# Mutations in an antibody Fv directed at methylmalonyl-CoA mutase

The target is methylmalonyl-CoA mutase from Candidatus Poseidoniales, possibly a single domain of it. The site spans helix residues around R110 and C133, strand residue K116, and loops around D61, S91 and G136. All structures and binding outcomes here are computed predictions, with none measured by experiment.

Target sequence: MKENNEFKRSLRVLLAKPGLDGHDRGIKIVARALRDSGAEVIYLGLRSSIDAIVSAAVEEDVDVLGLGFHSGGHLWLVRDVVLSFEQMGVSQIPLAIGGTIPVNEEEQLRQAGVAKVFPVGSKIDDIVKGFFCLGGSGER

Starting Fv: VH: EVQLQQSGAELARPGASVKLSCKASGYSSTIRYMQWVKQRPGQGLEWIGAINIRRGTARYIQNFKGKATLTADKSSSTAYMQLSSLASEDSAVYYCARFAPYNSGYGKEYWGQGTSVTVSS VL: DIVMTQSPASLSMAIGEKVTIRCITSTDILEYLNWYQQKPGEPPKLLISEATRLEPGVPSRFSSSGYGTDFVFTIENMLSEDVADYYCLQLLDTPRTFGGGTKLEIK

Folding the sequences together gives this model.
Amino acid sequence: MKENNEFKRSLRVLLAKPGLDGHDRGIKIVARALRDSGAEVIYLGLRSSIDAIVSAAVEEDVDVLGLGFHSGGHLWLVRDVVLSFEQMGVSQIPLAIGGTIPVNEEEQLRQAGVAKVFPVGSKIDDIVKGFFCLGGSGER
Amino acid sequence: EVQLQQSGAELARPGASVKLSCKASGYSSTIRYMQWVKQRPGQGLEWIGAINIRRGTARYIQNFKGKATLTADKSSSTAYMQLSSLASEDSAVYYCARFAPYNSGYGKEYWGQGTSVTVSS
Amino acid sequence: DIVMTQSPASLSMAIGEKVTIRCITSTDILEYLNWYQQKPGEPPKLLISEATRLEPGVPSRFSSSGYGTDFVFTIENMLSEDVADYYCLQLLDTPRTFGGGTKLEIK
């Protein structure tokens, strides 16, 4: 049995699909892959409000917040997430977004506060590595 | 704007210990991880480790386990690095930093000005 | 630990020439590579993140390409203010590891 460093914590991730987007298959696959790689994953499900997402991420002390988009509206929702963190007066948690993201909007999303964009077609294993990188615990 | 302000230069004897500080000011609540980097005179950059300021948990490259100890004071947004059993090879400039993209939100990378440590007999 | 092999260790170029610096990694790091410039007495300055993303305010004569294990940093039309040391850094895994550096001088 490999002894765990008792001062290391598993990567904790919150995943959600905000807004009116009803598509959840991809984000559930990501959730499973992250769990299989040793992360603790909190999945809030579909259509959670921005305030609920941010409050949960803060209350659960997550390392990374992941948002999935399929039907657009992602830039406005990201801006609302950032504003919600500011209104709570707490550190913004690294934000990753995935789904149908136009290439020409990636820089706008980065400037709005997104740490990483995972467009459609990203390999699941690469998405997992990205989350561990964002959380500062890339060690397996 | 976030600024990382490091403590002043240190002059120490072999075998002593020093404790360096790195205080985040400005919009400092956005710093979750603080990185530490060593640079000996005329040499390259060497990553030492990182600390999660909120949790106080740290990671180190193998060469610095037992040499460096990272701690943090969440209430003052200050990270610390203690160097123990100082030897001449520990004479260097030590930087603290927030690397992109780990500390998202505003997406910027920040470096302290560096602290010079000189170990002399 | 991921080994970063940066070449060349030093480079002497004339004003206006093209500078090329290479960073080879021991394992696939995807796009998780940064490029830094460091001038004497200063901390490193981030120029390029995620292998190809030019940071705001960095002149367009700087660029980088690559993915996986082979990365190339380029300065088009070198200027005197480009004299510095340059480093790559991988951020995929801990421990973080720097390349050995490249000292760039005017010929």

H: and L: mark the binder's heavy and light chains, and unprefixed residues belong to the target. Numbering is sequential along each chain. Each mutant is built on and compared with the parent, the best design so far.

## 1. Light positions 30 and 32

The first mutant changes L to V at position L:30 and Y to L at L:32, both in CDR-L1. The leucine rests against D126 and K129, and the tyrosine against C133. Predicted affinity falls, and the model cannot place the Fv with confidence. The smaller side chains may cover this helix less well.

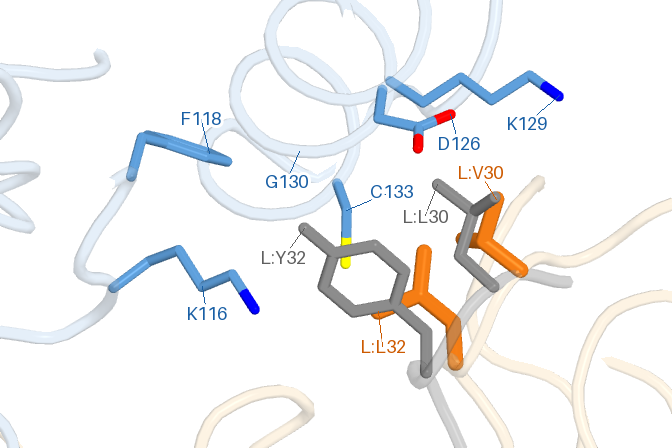
L:L30V and L:Y32L near D126, K129 and C133, with old side chains gray, new ones orange and target residues blue. The close-ups each come from a single predicted structure, whose polar contacts are dashed; the text goes by what most predictions agree on, which may be fewer bonds.

## 2. Heavy positions 29 and 33

In CDR-H1, S becomes Y at position H:29 and Y becomes H at H:33. The serine grazes S91, while the tyrosine hydrogen-bonds to the G135 backbone and contacts G136. This mutant is predicted to bind better and becomes the parent. H:Y29 lies against V90 and S91, H:H33 meets G136 and E139, and L:T94 reaches G138. The added aromatic surface at H:29 may help, though either mutation could be responsible.

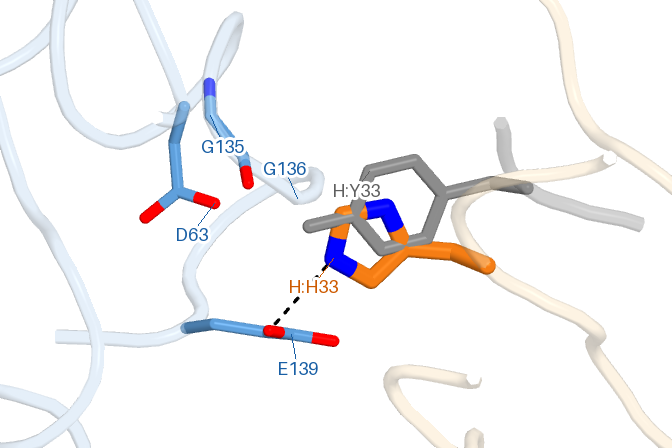
H:Y33H beside G135, G136 and E139.

## 3. Heavy positions 101 and 105, light position 93

The mutations are P to R at position H:101 and G to P at H:105, in CDR-H3, plus D to E at L:93. The old residues only brush the target, at S137, R110 and G138/R140 respectively. The mutant outperforms its parent in silico, and all three mutations carry forward.

H:R101 hydrogen-bonds to the backbones of C133 and L134, and H:P105 sits against Q111, while L:E93 makes no lasting contact. The H:N103 backbone also bonds to R110, H:Y106 meets G113, and L:E50 pairs with K116. Arginine suits the free carbonyls at a helix end and proline may stiffen the loop, but neither effect is isolated.

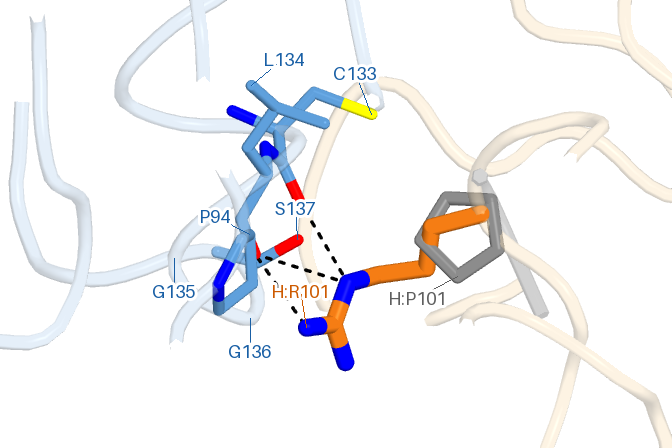
H:P101R with C133, L134 and G136.

## 4. Light positions 30 and 31

Here L becomes F at position L:30 and E becomes D at L:31. The leucine contacts D126 and K129, and the glutamate forms a salt bridge with K116. By the model, the mutant is far less likely to bind, and its placement is uncertain. Aspartate may fall short of K116, or phenylalanine may crowd the helix.

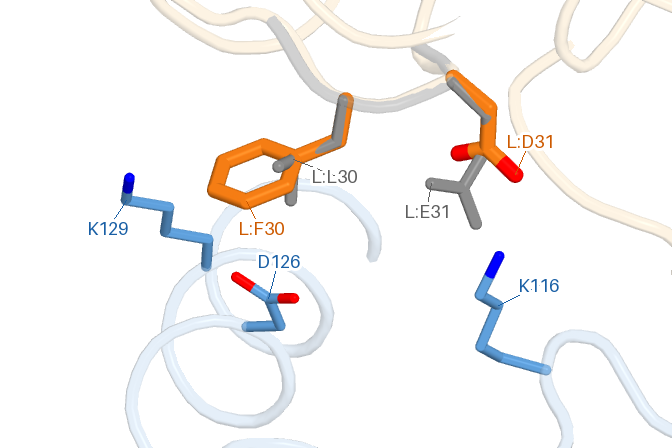
L:L30F and L:E31D overlaid on the parent's pose, near K116, D126 and K129.

## 5. Heavy positions 55 and 59, light position 32

This mutant combines R to V at position H:55, R to N at H:59 and Y to H at L:32. H:R55, in CDR-H2, forms salt bridges with D61 and D63, bonds to the D61 backbone and lies against the like-charged R9. H:R59 touches G138, and L:Y32 touches C133. Predicted affinity falls sharply, with no reliable pose. Valine cannot pair with the aspartates, which is one plausible cause.

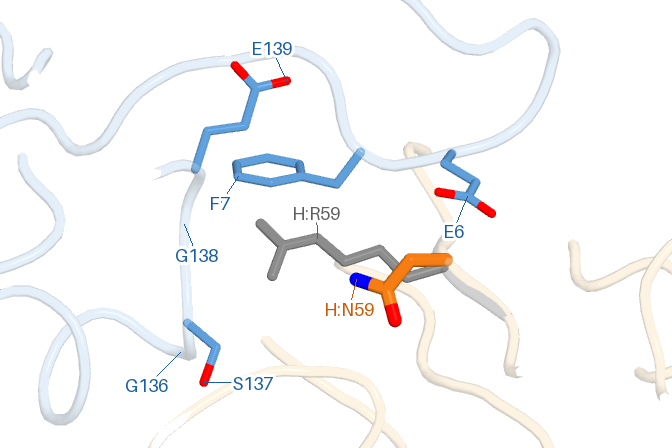
H:R59N overlaid on the parent's pose, near S137, G138 and E139.

## 6. Heavy position 106, light position 32

Two tyrosines change, Y to N at position H:106 and Y to L at L:32. The first packs against V82, Q92 and G113, the second against C133. The mutant underperforms by a wide margin in silico and lacks a dependable bound structure. Neither replacement offers a ring's broad surface, which these patches may need.

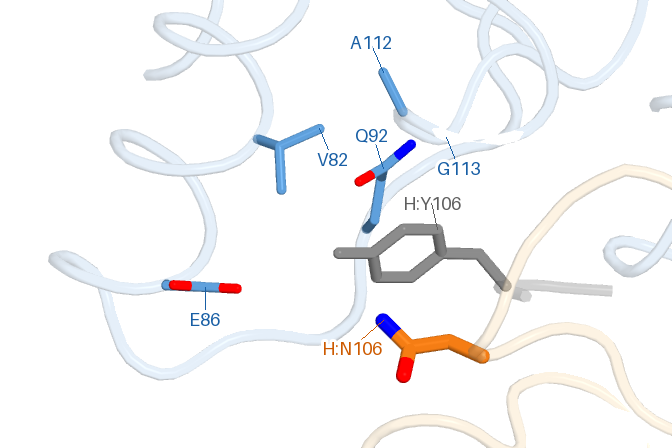
H:Y106N among V82, Q92 and G113.

## 7. Heavy positions 30 and 104, light position 96

The mutations are T to S at position H:30, S to E at H:104 and R to S at L:96. H:T30 hydrogen-bonds to S91, H:S104 skims R110 and V114, and L:R96 skims G136 and S137. Binding is predicted to be much worse.

H:S30 bonds to S91 through its backbone, H:E104 only grazes R110, and L:S96 has no stable contact. The Fv shifts, gaining a bond from H:Y106 to Q92 but losing the links from H:R101 to L134, H:N103 to R110 and H:P105 to Q111. Displacement of CDR-H3 probably accounts for the drop.

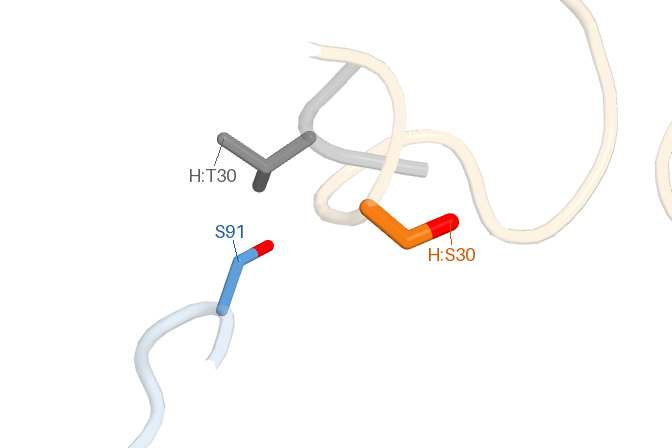
H:T30S next to S91.

## 8. Heavy position 102, light positions 31 and 94

Y becomes F at position H:102, E becomes N at L:31 and T becomes S at L:94. The tyrosine lies on P94, A115 and L134, the glutamate pairs with K116, and the threonine brushes S137. The mutant is much less likely to bind, by the model, which settles on no trustworthy pose. Phenylalanine keeps the ring, so suspicion falls on the lost charge, although the hydroxyl could matter too.

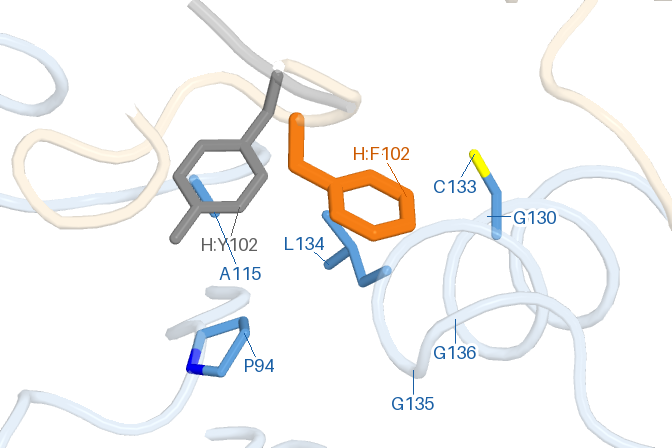
H:Y102F overlaid on the parent's pose, with P94, A115 and L134.

## 9. Light positions 31 and 53

This mutant carries E to Y at position L:31 and R to Y at L:53. L:E31 pairs with K116, while L:R53 in CDR-L2 pairs with E106 and E107 and lies against the like-charged R110. Predicted affinity drops steeply, and the binding geometry is unresolved. Neutral tyrosines cannot form these salt bridges, a likely reason.

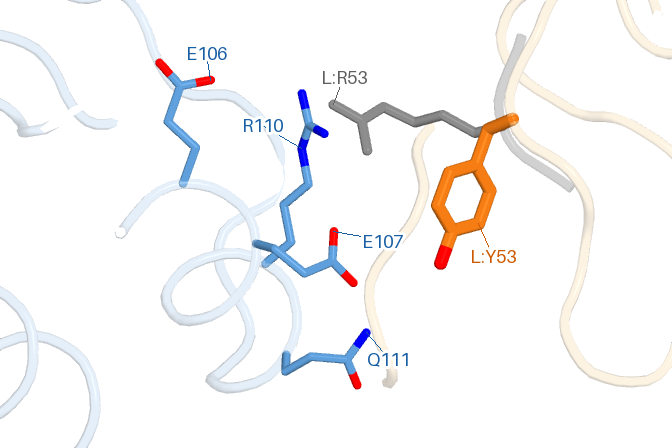
L:R53Y near E106, E107 and R110.

## 10. Heavy position 59, light position 32

The changes are R to S at position H:59 and Y to T at L:32, removing side chains that touch G138 and C133 respectively. In silico the mutant greatly underperforms, without a credible pose. Threonine may be too small to cover C133, though the lost arginine could contribute.

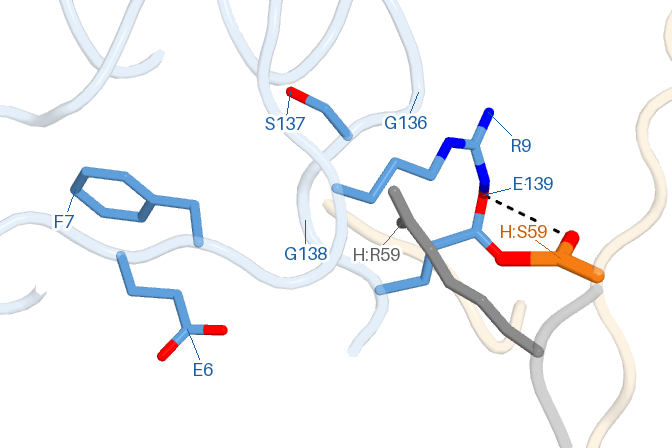
H:R59S near S137, G138 and E139.

## 11. Heavy position 55, light position 31

R becomes H at position H:55, which pairs with D61 and D63, and E becomes D at L:31, which pairs with K116. The mutant is predicted to bind far worse and cannot be positioned reliably. Both replacements are shorter and histidine is mostly neutral, so both sets of salt bridges may suffer.

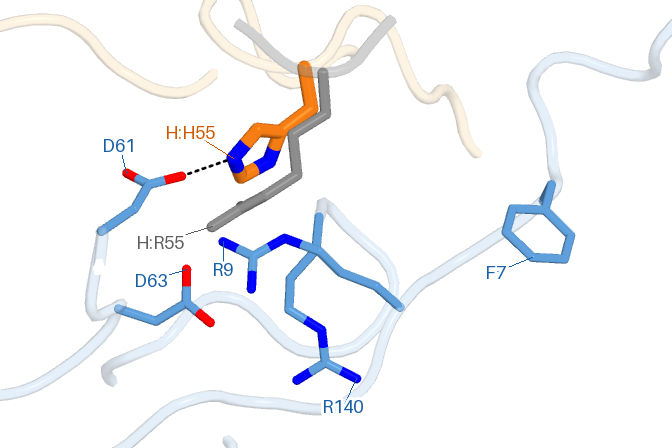
H:R55H with R9, D61 and D63.

## 12. Heavy position 54, light position 32

This mutant pairs R to N at position H:54 with Y to R at L:32. H:R54 has only a faint contact with D61, and L:Y32 rests on C133. The model rates binding much less likely and gives no firm pose. Every replacement of L:Y32 accompanies an uncertain pose, suggesting a need for tyrosine, although it never changes alone.

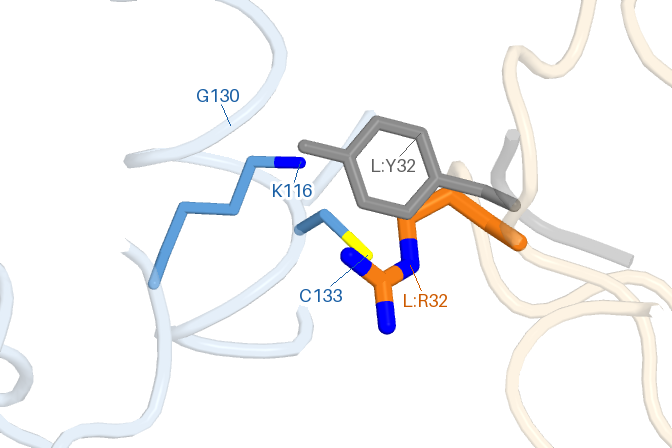
L:Y32R beside K116, G130 and C133.

## 13. Heavy position 103, light position 94

The mutations are N to H at position H:103 and T to E at L:94. The asparagine's backbone bonds to R110, and the threonine grazes S137. Predicted affinity rises, making this the new parent. H:H103 keeps the backbone bond, and L:E94 lightly touches G136 and S137. Elsewhere, H:R32 gains a salt bridge with D61. The mutated residues' own contacts do not explain the gain.

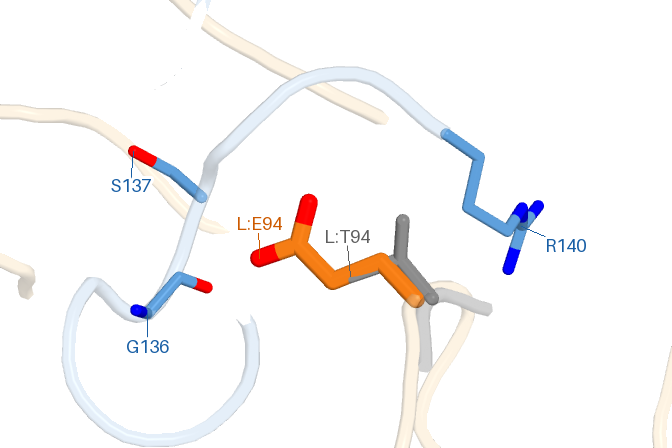
L:T94E near G136, S137 and R140.

## 14. Heavy positions 32 and 55

R becomes W at position H:32 and R becomes T at H:55. Both arginines pair with D61, and H:R55 also pairs with D63. The mutant is predicted to bind worse. H:W32 finds no stable contact, and H:T55 just reaches R9. The Fv shifts, so H:A58 makes a backbone bond with N5 while H:Y106 leaves Q92. The new bond apparently cannot make up for the lost salt bridges.

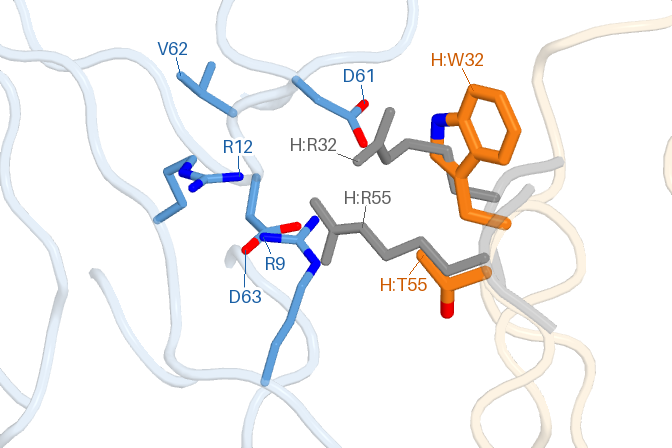
H:R55T and H:R32W near R9, D61 and D63.

## 15. Heavy position 106, light positions 53 and 93

The changes are Y to D at position H:106, R to V at L:53 and E to D at L:93. The tyrosine covers V82, Q92 and G113, the arginine pairs with E106 and E107, and the glutamate now pairs with R140. The mutant underperforms heavily in silico. Both aspartates make only glancing contacts, L:V53 makes no steady one, and in the shifted pose L:E50 loses K116. The combined loss of packing and charge pairing is the probable cause.

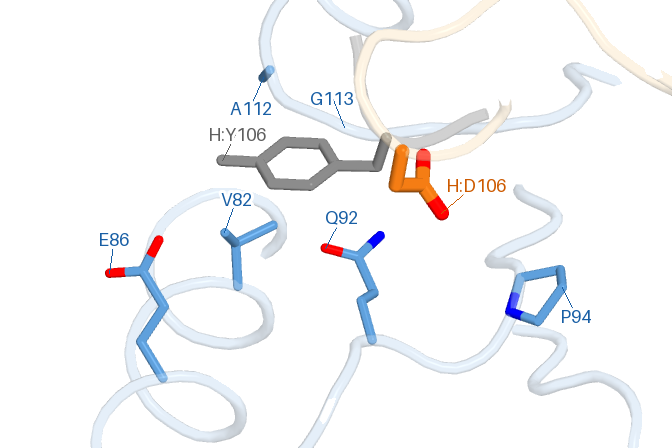
H:Y106D with V82, Q92, P94 and G113.

## 16. Light positions 31 and 93

E becomes N at position L:31 and E becomes R at L:93, where the glutamates pair with K116 and R140 respectively. Predicted affinity falls greatly. L:N31 scarcely reaches K116, and L:R93 lies against G138 without a salt bridge. Both basic target residues appear to favor an acidic partner.

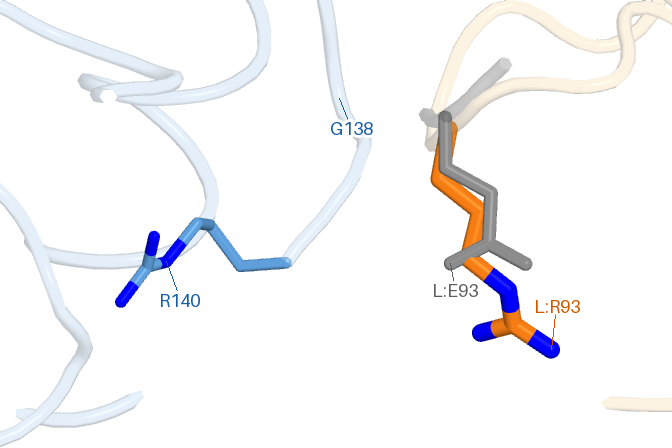
L:E93R beside G138 and R140.

## Best design and preferences of the site

The best design is mutant 13, which includes the mutations of mutants 2 and 3. It has a confidently modelled interface and is predicted to bind far better than the starting Fv.

Final Fv: VH: EVQLQQSGAELARPGASVKLSCKASGYSYTIRHMQWVKQRPGQGLEWIGAINIRRGTARYIQNFKGKATLTADKSSSTAYMQLSSLASEDSAVYYCARFARYHSPYGKEYWGQGTSVTVSS VL: DIVMTQSPASLSMAIGEKVTIRCITSTDILEYLNWYQQKPGEPPKLLISEATRLEPGVPSRFSSSGYGTDFVFTIENMLSEDVADYYCLQLLEEPRTFGGGTKLEIK

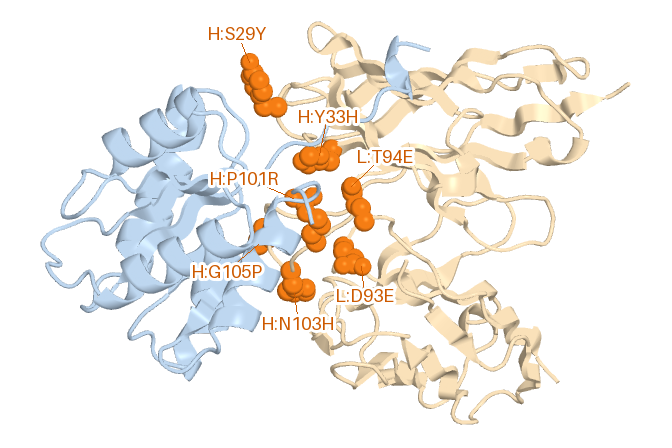
The final complex, with the target pale blue, the binder pale orange and side chains that differ from the start as orange spheres.

The predictions favor charge pairing at several points, though no mutation is tested alone. Arginines at H:32, H:54 and H:55 meet the D61/D63 patch, and L:R53 meets E106 and E107. Glutamates at L:31 and L:50 pair with K116, and L:E93 with R140. L:E31 looks especially sensitive, since every mutant replacing it fares much worse, even with aspartate.

For packing, the model favors L:Y32 on C133, L:L30 against D126 and K129, H:Y102 on P94, A115 and L134, H:Y106 on V82, Q92 and G113, and H:Y29 on V90 and S91. H:R101 supplies hydrogen bonds to the backbone of C133 and L134, with H:P105 resting on Q111. The predictions argue against shortening, neutralizing or reversing the paired charges, and against exchanging L:Y32 or H:Y106 for smaller or charged side chains.